The target is a transcriptional regulator from Comamonadaceae, possibly a single domain of it.

Target sequence: MNLRSYLDLLPHGDIRKFAQRLCISSVYLQQLAARLDGRRPSPGLCRRIERETDGAVTLAELRPEDWMEIWPEIAESQSAAIVPA

Starting nanobody, numbered sequentially along the chain: QVQLVESGGGLVQAGASLRLSCAASGSIFDENVKAVGWYRQAPGKQRELVAAIYRRFGITNYADSVKGRFTISRDRAKNMVYLQMNSLKPEDTAVYYCNFKRYEDYRFEHSWGQGTQVTVSS

Predicted starting complex, target first:
Amino acid sequence: MNLRSYLDLLPHGDIRKFAQRLCISSVYLQQLAARLDGRRPSPGLCRRIERETDGAVTLAELRPEDWMEIWPEIAESQSAAIVPA
Amino acid sequence: QVQLVESGGGLVQAGASLRLSCAASGSIFDENVKAVGWYRQAPGKQRELVAAIYRRFGITNYADSVKGRFTISRDRAKNMVYLQMNSLKPEDTAVYYCNFKRYEDYRFEHSWGQGTQVTVSS
């Protein structure tokens, strides 16, 4: 799911706690979710978001333009794990 | 190593209902199991997410094509994951796979069942 949809499902007050776990401001988190000015999370922040959302928000969702270039080994591994034998 | 076995597939007419079940050899509530879910693969298409339950807050995610028709659930006592499929359409025809998403060694890994065929005739 996209980051905006994930945040909309969080219990009241948990967006602030989520931003704290990511070590970013709540304002910056909301800007990433709204994709203001074409903003994308850094590669390190993408991995933290993926982990802290239990994989609900994927690397491909956060950086659709270049995630396969940044993490080719993850893209290759996920394709092999998902495609049936 | 978790083994997953799907059941409940079959041939039905459009508008019918089916309930898929997934039996697991390991606990679906193990701390490393971050999500449980269902994927499907139609002939000539890539495997796609149908529904998932994520460990944190029990958040559910559904593919847009199944929202309002399918319901994922889990049962701790039976250690089962379910997919209730209502108002089935021919486009729902696929092999359905149970999936566990585990987080270990700083990465996500998937465990898959063998799949169960669902065929919806018009």

Every structure and outcome described here is a computed prediction, not a measurement.

In the starting binder, I59 in CDR2 rests against target Y6 and L9, N61 meets target M1, and H110 in CDR3 has no lasting contact. What do I59L, N61M and H110M together do to binding?

Prediction: A reduction. L59 and M61 keep the same partners and M110 finds none, so the contacts don't explain the loss. The starting nanobody remains the best design so far, and only mutants that improve on it are carried forward.

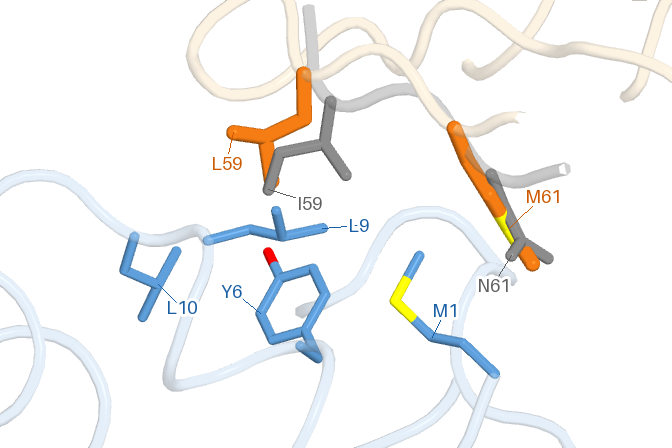
I59L and N61M near target M1, Y6 and L9, with old side chains gray, new ones orange and target residues blue. Throughout, dashed lines are the polar contacts of just the one model drawn; the description keeps to bonds found in a majority of the models.

Binder K34 in CDR1 touches target D54. In CDR3, Y103 lies against target R51, and F108 covers target E50, R51, D54 and G55. Could K34N, Y103S and F108G cost the binder some grip?

Prediction: Yes, the modelled grip loosens greatly. N34 still meets D54, but S103 loses contact and G108 only grazes target S77. The binder shifts, and its K101 and Y106 lose their hydrogen bonds, though its R56 gains contacts. Losing the aromatic rings is a plausible cause, but the changes are not separated here.

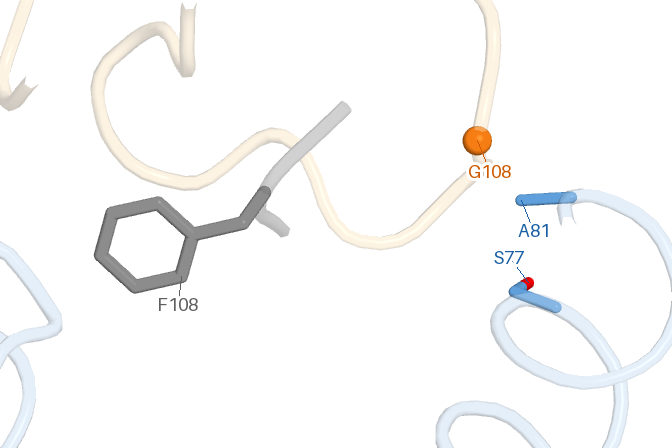
F108G near target S77 and A81, with the old binder laid onto the new pose.

Does Y103E alone, replacing the ring that lies against target R51, weaken the binder's hold?

Prediction: Yes, the expected hold is reduced. E103 forms a salt bridge with R51 and binder Y54 picks up target G55, but binder F108 loses touch with R51. The charge pair apparently cannot replace aromatic packing around this arginine.

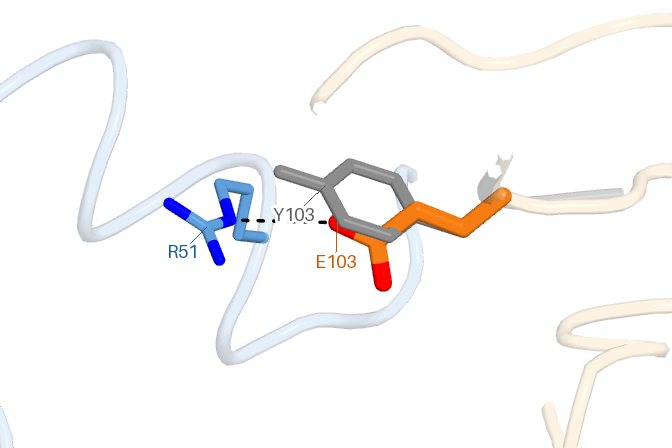
Y103E beside target R51.

Binder Y54 in CDR2 nestles against target M1, D54 and A56. Judge the Y54R mutant: does binding drop?

Prediction: Yes, computed binding drops sharply. The binder can no longer be placed reliably, so there are no new contacts to read. Arginine might seem a good partner for target D54, but this partly nonpolar spot probably prefers a flat, uncharged ring.

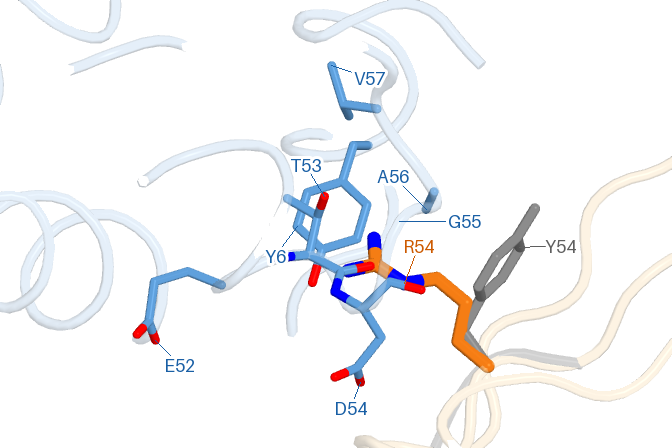
Y54R laid onto the earlier design's pose, near target D54, G55 and A56.

Binder K34 touches target D54 without forming a salt bridge. What is the binding outcome of K34R?

Prediction: An improvement. R34 keeps the contact and adds a salt bridge to D54, probably because arginine's longer reach and broad charged tip meet the carboxylate more easily. This mutant becomes the best design so far.

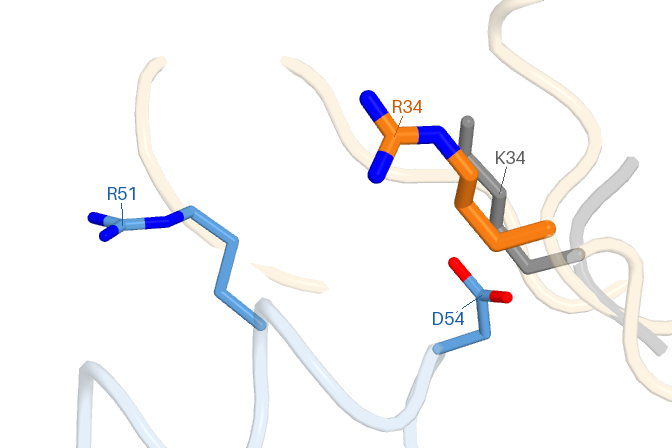
K34R beside target R51 and D54.

On the binder, I59 contacts target Y6 and L9, T60 brushes target M1 and L9, and Y106 in CDR3 hydrogen-bonds through its backbone to target R47. Could I59V, T60I and Y106D loosen the grip?

Prediction: No, the modelled grip tightens. D106 keeps the backbone bond and adds a salt bridge to R47, V59 adds target L10, and I60 only brushes L9. Binder F57 trades target P11 for F18, and binder R56 settles against target E52. The new charge pair and the adjusted packing may both help, but neither is isolated. All three changes join R34 in the best design so far.

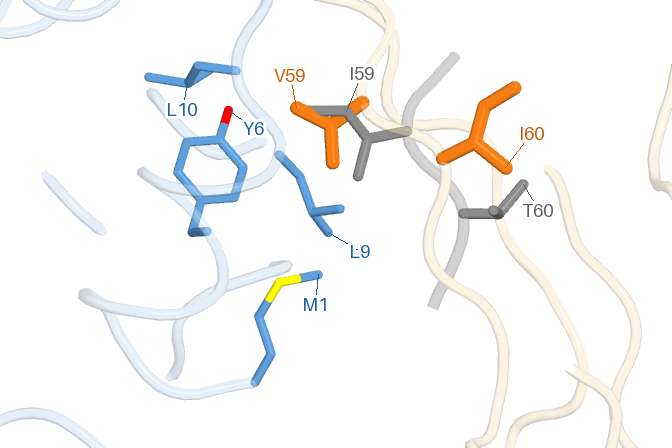
I59V and T60I near target M1, Y6, L9 and L10.

Binder E31 in CDR1 has no stable partner, and R34 pairs with target D54. Binder R56 in CDR2 bonds to target E52 and D54 while lying against the like-charged target R21. Do E31L, R34K and R56K reduce the hold?

Prediction: Yes, the expected hold weakens. L31 makes no steady contact, and K34 loses the salt bridge. K56 still pairs with E52 but gives up the hydrogen bond to its backbone and the packing against R21. Either lysine could be responsible.

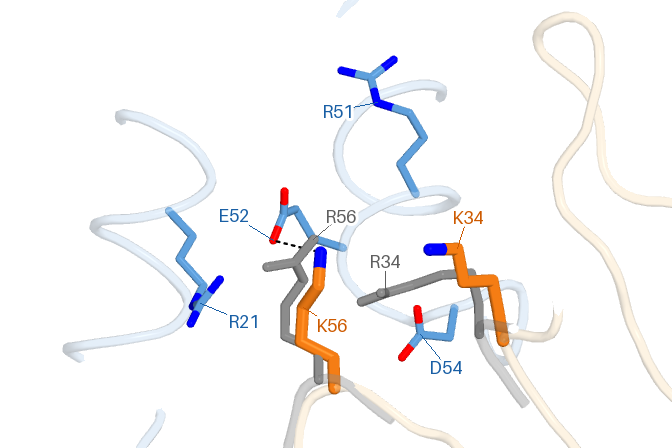
R56K and R34K near target R21, E52 and D54.

Now judge R34K by itself, replacing the arginine paired with target D54: does binding drop?

Prediction: Yes, computed binding drops. K34 touches D54 without the salt bridge, and binder R56 slips off target R21. This mirrors the earlier gain from K34R and supports the inference that arginine's shape matters beyond its charge.

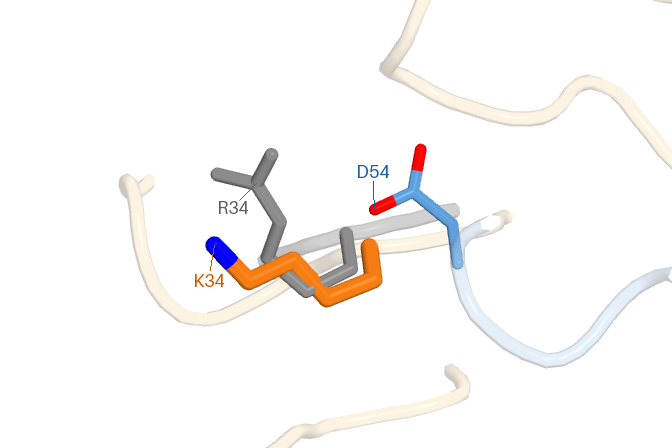
R34K beside target D54.

Binder R55 in CDR2 uses its backbone to hydrogen-bond to target D54. What does R55K do to binding?

Prediction: No meaningful shift. K55 keeps the bond, as one would expect for a main-chain contact, and binder F57 gains target K17 without evident benefit. R55 stays.

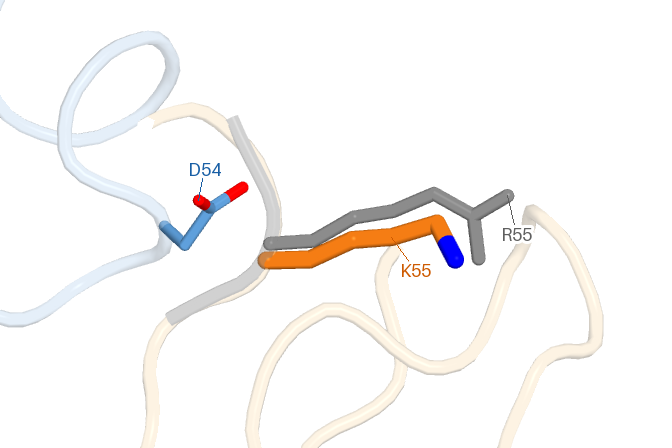
R55K beside target D54.

Binder F108 spreads its ring over target E50, R51, D54 and G55. Could F108V cost some grip?

Prediction: Yes, the modelled grip loosens greatly. V108 has no lasting contact, and the hydrogen bonds from binder K101 to target G55 and from binder D106 to target R47 disappear. Valine is hydrophobic but probably too short to span this patch and steady the rest of CDR3.

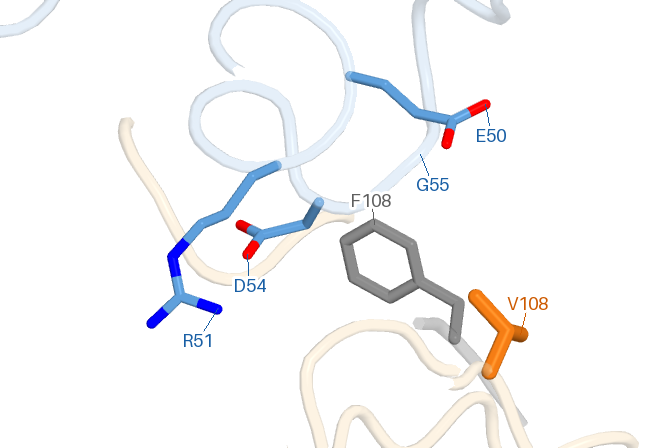
F108V near target E50, R51, D54 and G55.

In the binder's CDR2, the R55 backbone bonds to target D54, F57 sits against target L10, D14 and F18, and I60 skims target L9. Do R55E, F57W and I60Y weaken the hold?

Prediction: No, the expected hold is about the same. E55 keeps the backbone bond and Y60 still skims L9. W57 also reaches target K17, R21 and E52, hydrogen-bonding to the last, while binder R56 loses its bond to the E52 backbone. Gains and losses may cancel, and the changes are not kept.

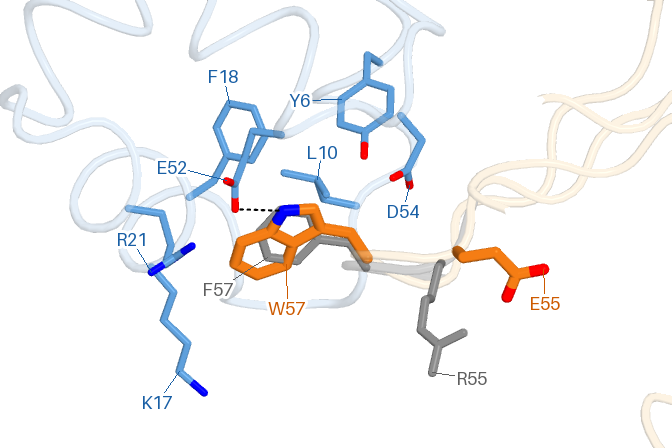
F57W and R55E near target L10, F18, R21, E52 and D54.

Binder K101 in CDR3 hydrogen-bonds to the backbone of target G55. Judge the K101S mutant: does binding fall?

Prediction: Yes, computed binding falls. S101 makes no stable contact. Serine can donate a hydrogen bond too, but it is probably too short to cross this gap.

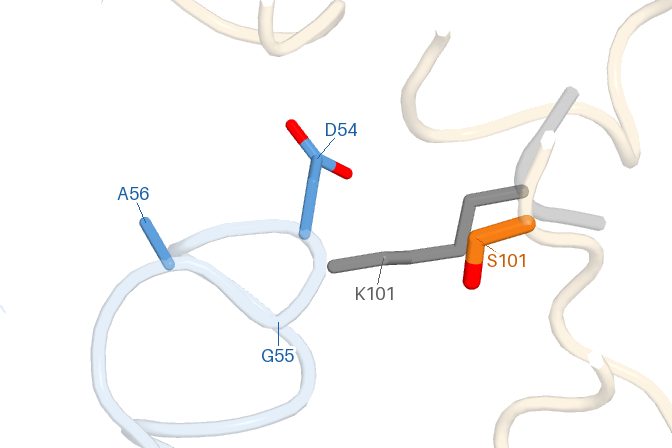
K101S near target D54, G55 and A56.

Binder V59 is tucked against target Y6, L9 and L10. What is the binding outcome of V59K?

Prediction: A large reduction. No dependable arrangement of the complex emerges. The likely reason is that lysine brings a charge into a greasy patch, a harsher substitution than the nonpolar ones tried here.

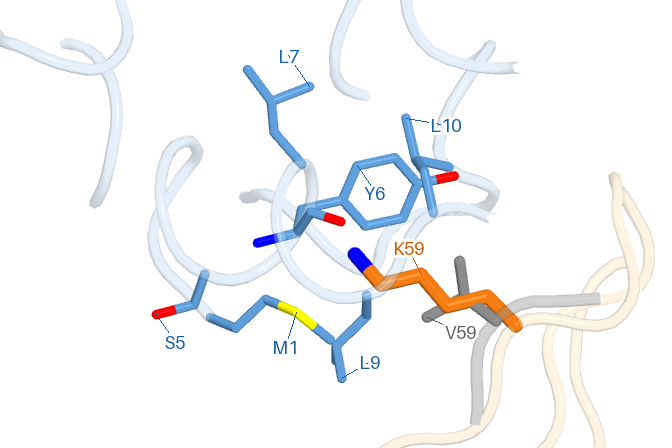
V59K laid onto the earlier design's pose, near target Y6, L9 and L10.

Binder R55 bonds to target D54, R56 engages target R21, E52 and D54, and F57 contacts target L10, D14 and F18. Could R55S, R56K and F57V loosen the grip?

Prediction: Yes, the modelled grip is far looser. S55 only grazes D54, K56 keeps just its backbone bond to D54, and V57 moves to target T53 and D54. Binder V59 also loses target Y6. CDR2 seems to surrender both its E52 salt bridge and much of its hydrophobic footing, though no single change can be blamed.

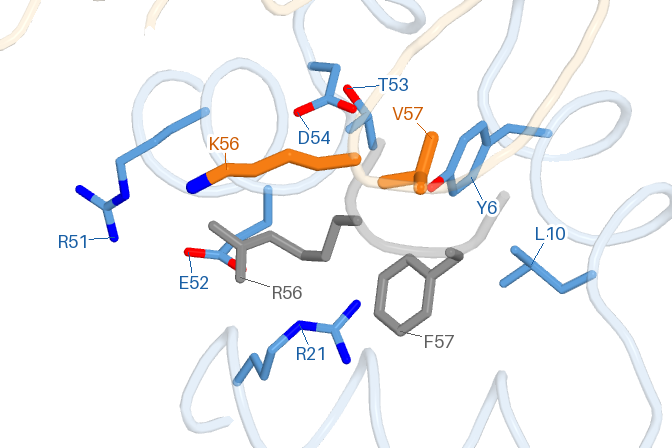
F57V and R56K near target L10, E52, T53 and D54.

Binder R107 in CDR3 has no lasting contact with the target. Does R107I reduce the hold?

Prediction: No, the expected hold is essentially unaffected. I107 finds no partner either, suggesting that this side chain contributes little despite its busy neighbours. R107 stays.

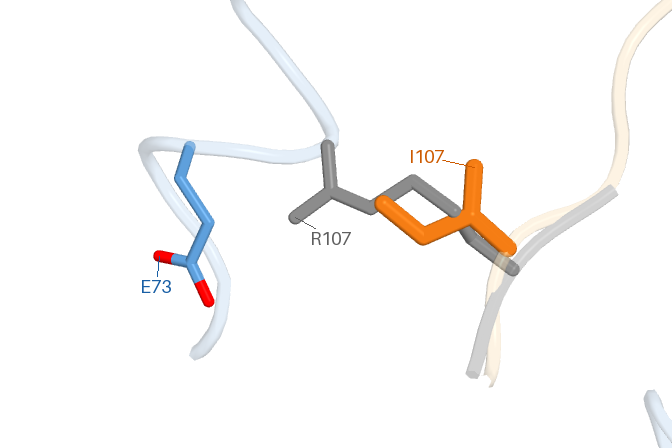
R107I shown with target E73.

Binder F57 lies against target L10, D14 and F18, K101 bonds to target G55, and F108 covers target E50, R51, D54 and G55. Judge F57Y, K101E and F108R together: does binding drop?

Prediction: Yes, computed binding drops steeply. Y57 keeps its packing and adds a hydrogen bond to target E52, but E101 and R108 only brush the target. Binder D106 gains a salt bridge to target R51 and loses its backbone bond to target R47. The earlier single changes at 101 and 108 make those positions the likelier culprits.

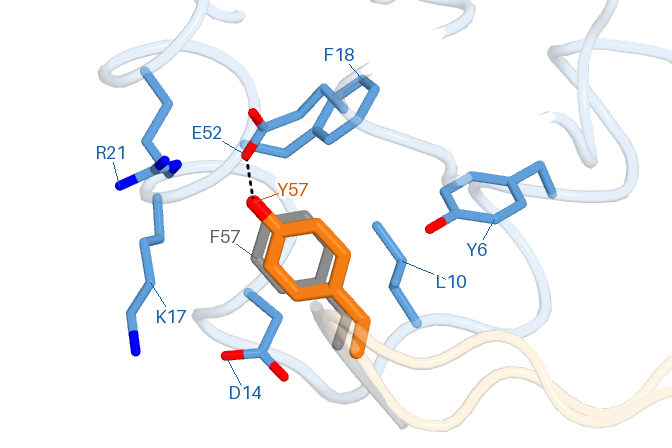
F57Y near target L10, D14, F18 and E52.

The best design overall carries K34R, I59V, T60I and Y106D. It is predicted to bind far better than the starting nanobody, with a confidently modelled interface.

Final sequence: QVQLVESGGGLVQAGASLRLSCAASGSIFDENVRAVGWYRQAPGKQRELVAAIYRRFGVINYADSVKGRFTISRDRAKNMVYLQMNSLKPEDTAVYYCNFKRYEDDRFEHSWGQGTQVTVSS

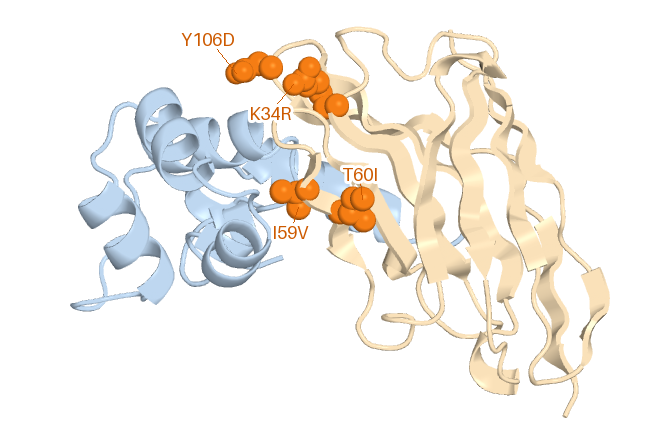
The whole final complex, with the target pale blue, the binder pale orange and side chains that differ from the start as orange spheres.

So what does this target want from a binder? The predictions favor aromatic rings around the target's stretch from E50 to A56, supplied by binder Y54, Y103 and F108. They also favor long, basic side chains nearby: arginine at binder 34 for target D54, lysine at 101 for the backbone of target G55, and probably arginine at 56 for target E52.

On evidence mostly from combined changes, they favor aspartate at binder 106 opposite target R47, an aromatic ring at 57 against target L10 and F18, and a compact nonpolar residue at 59 against target Y6, L9 and L10. Binder positions 55 and 107 appear tolerant. The predictions argue against a positive charge at binder 54 or 59, against shortening 101 or 108, and against trading the ring at 103 for a salt bridge.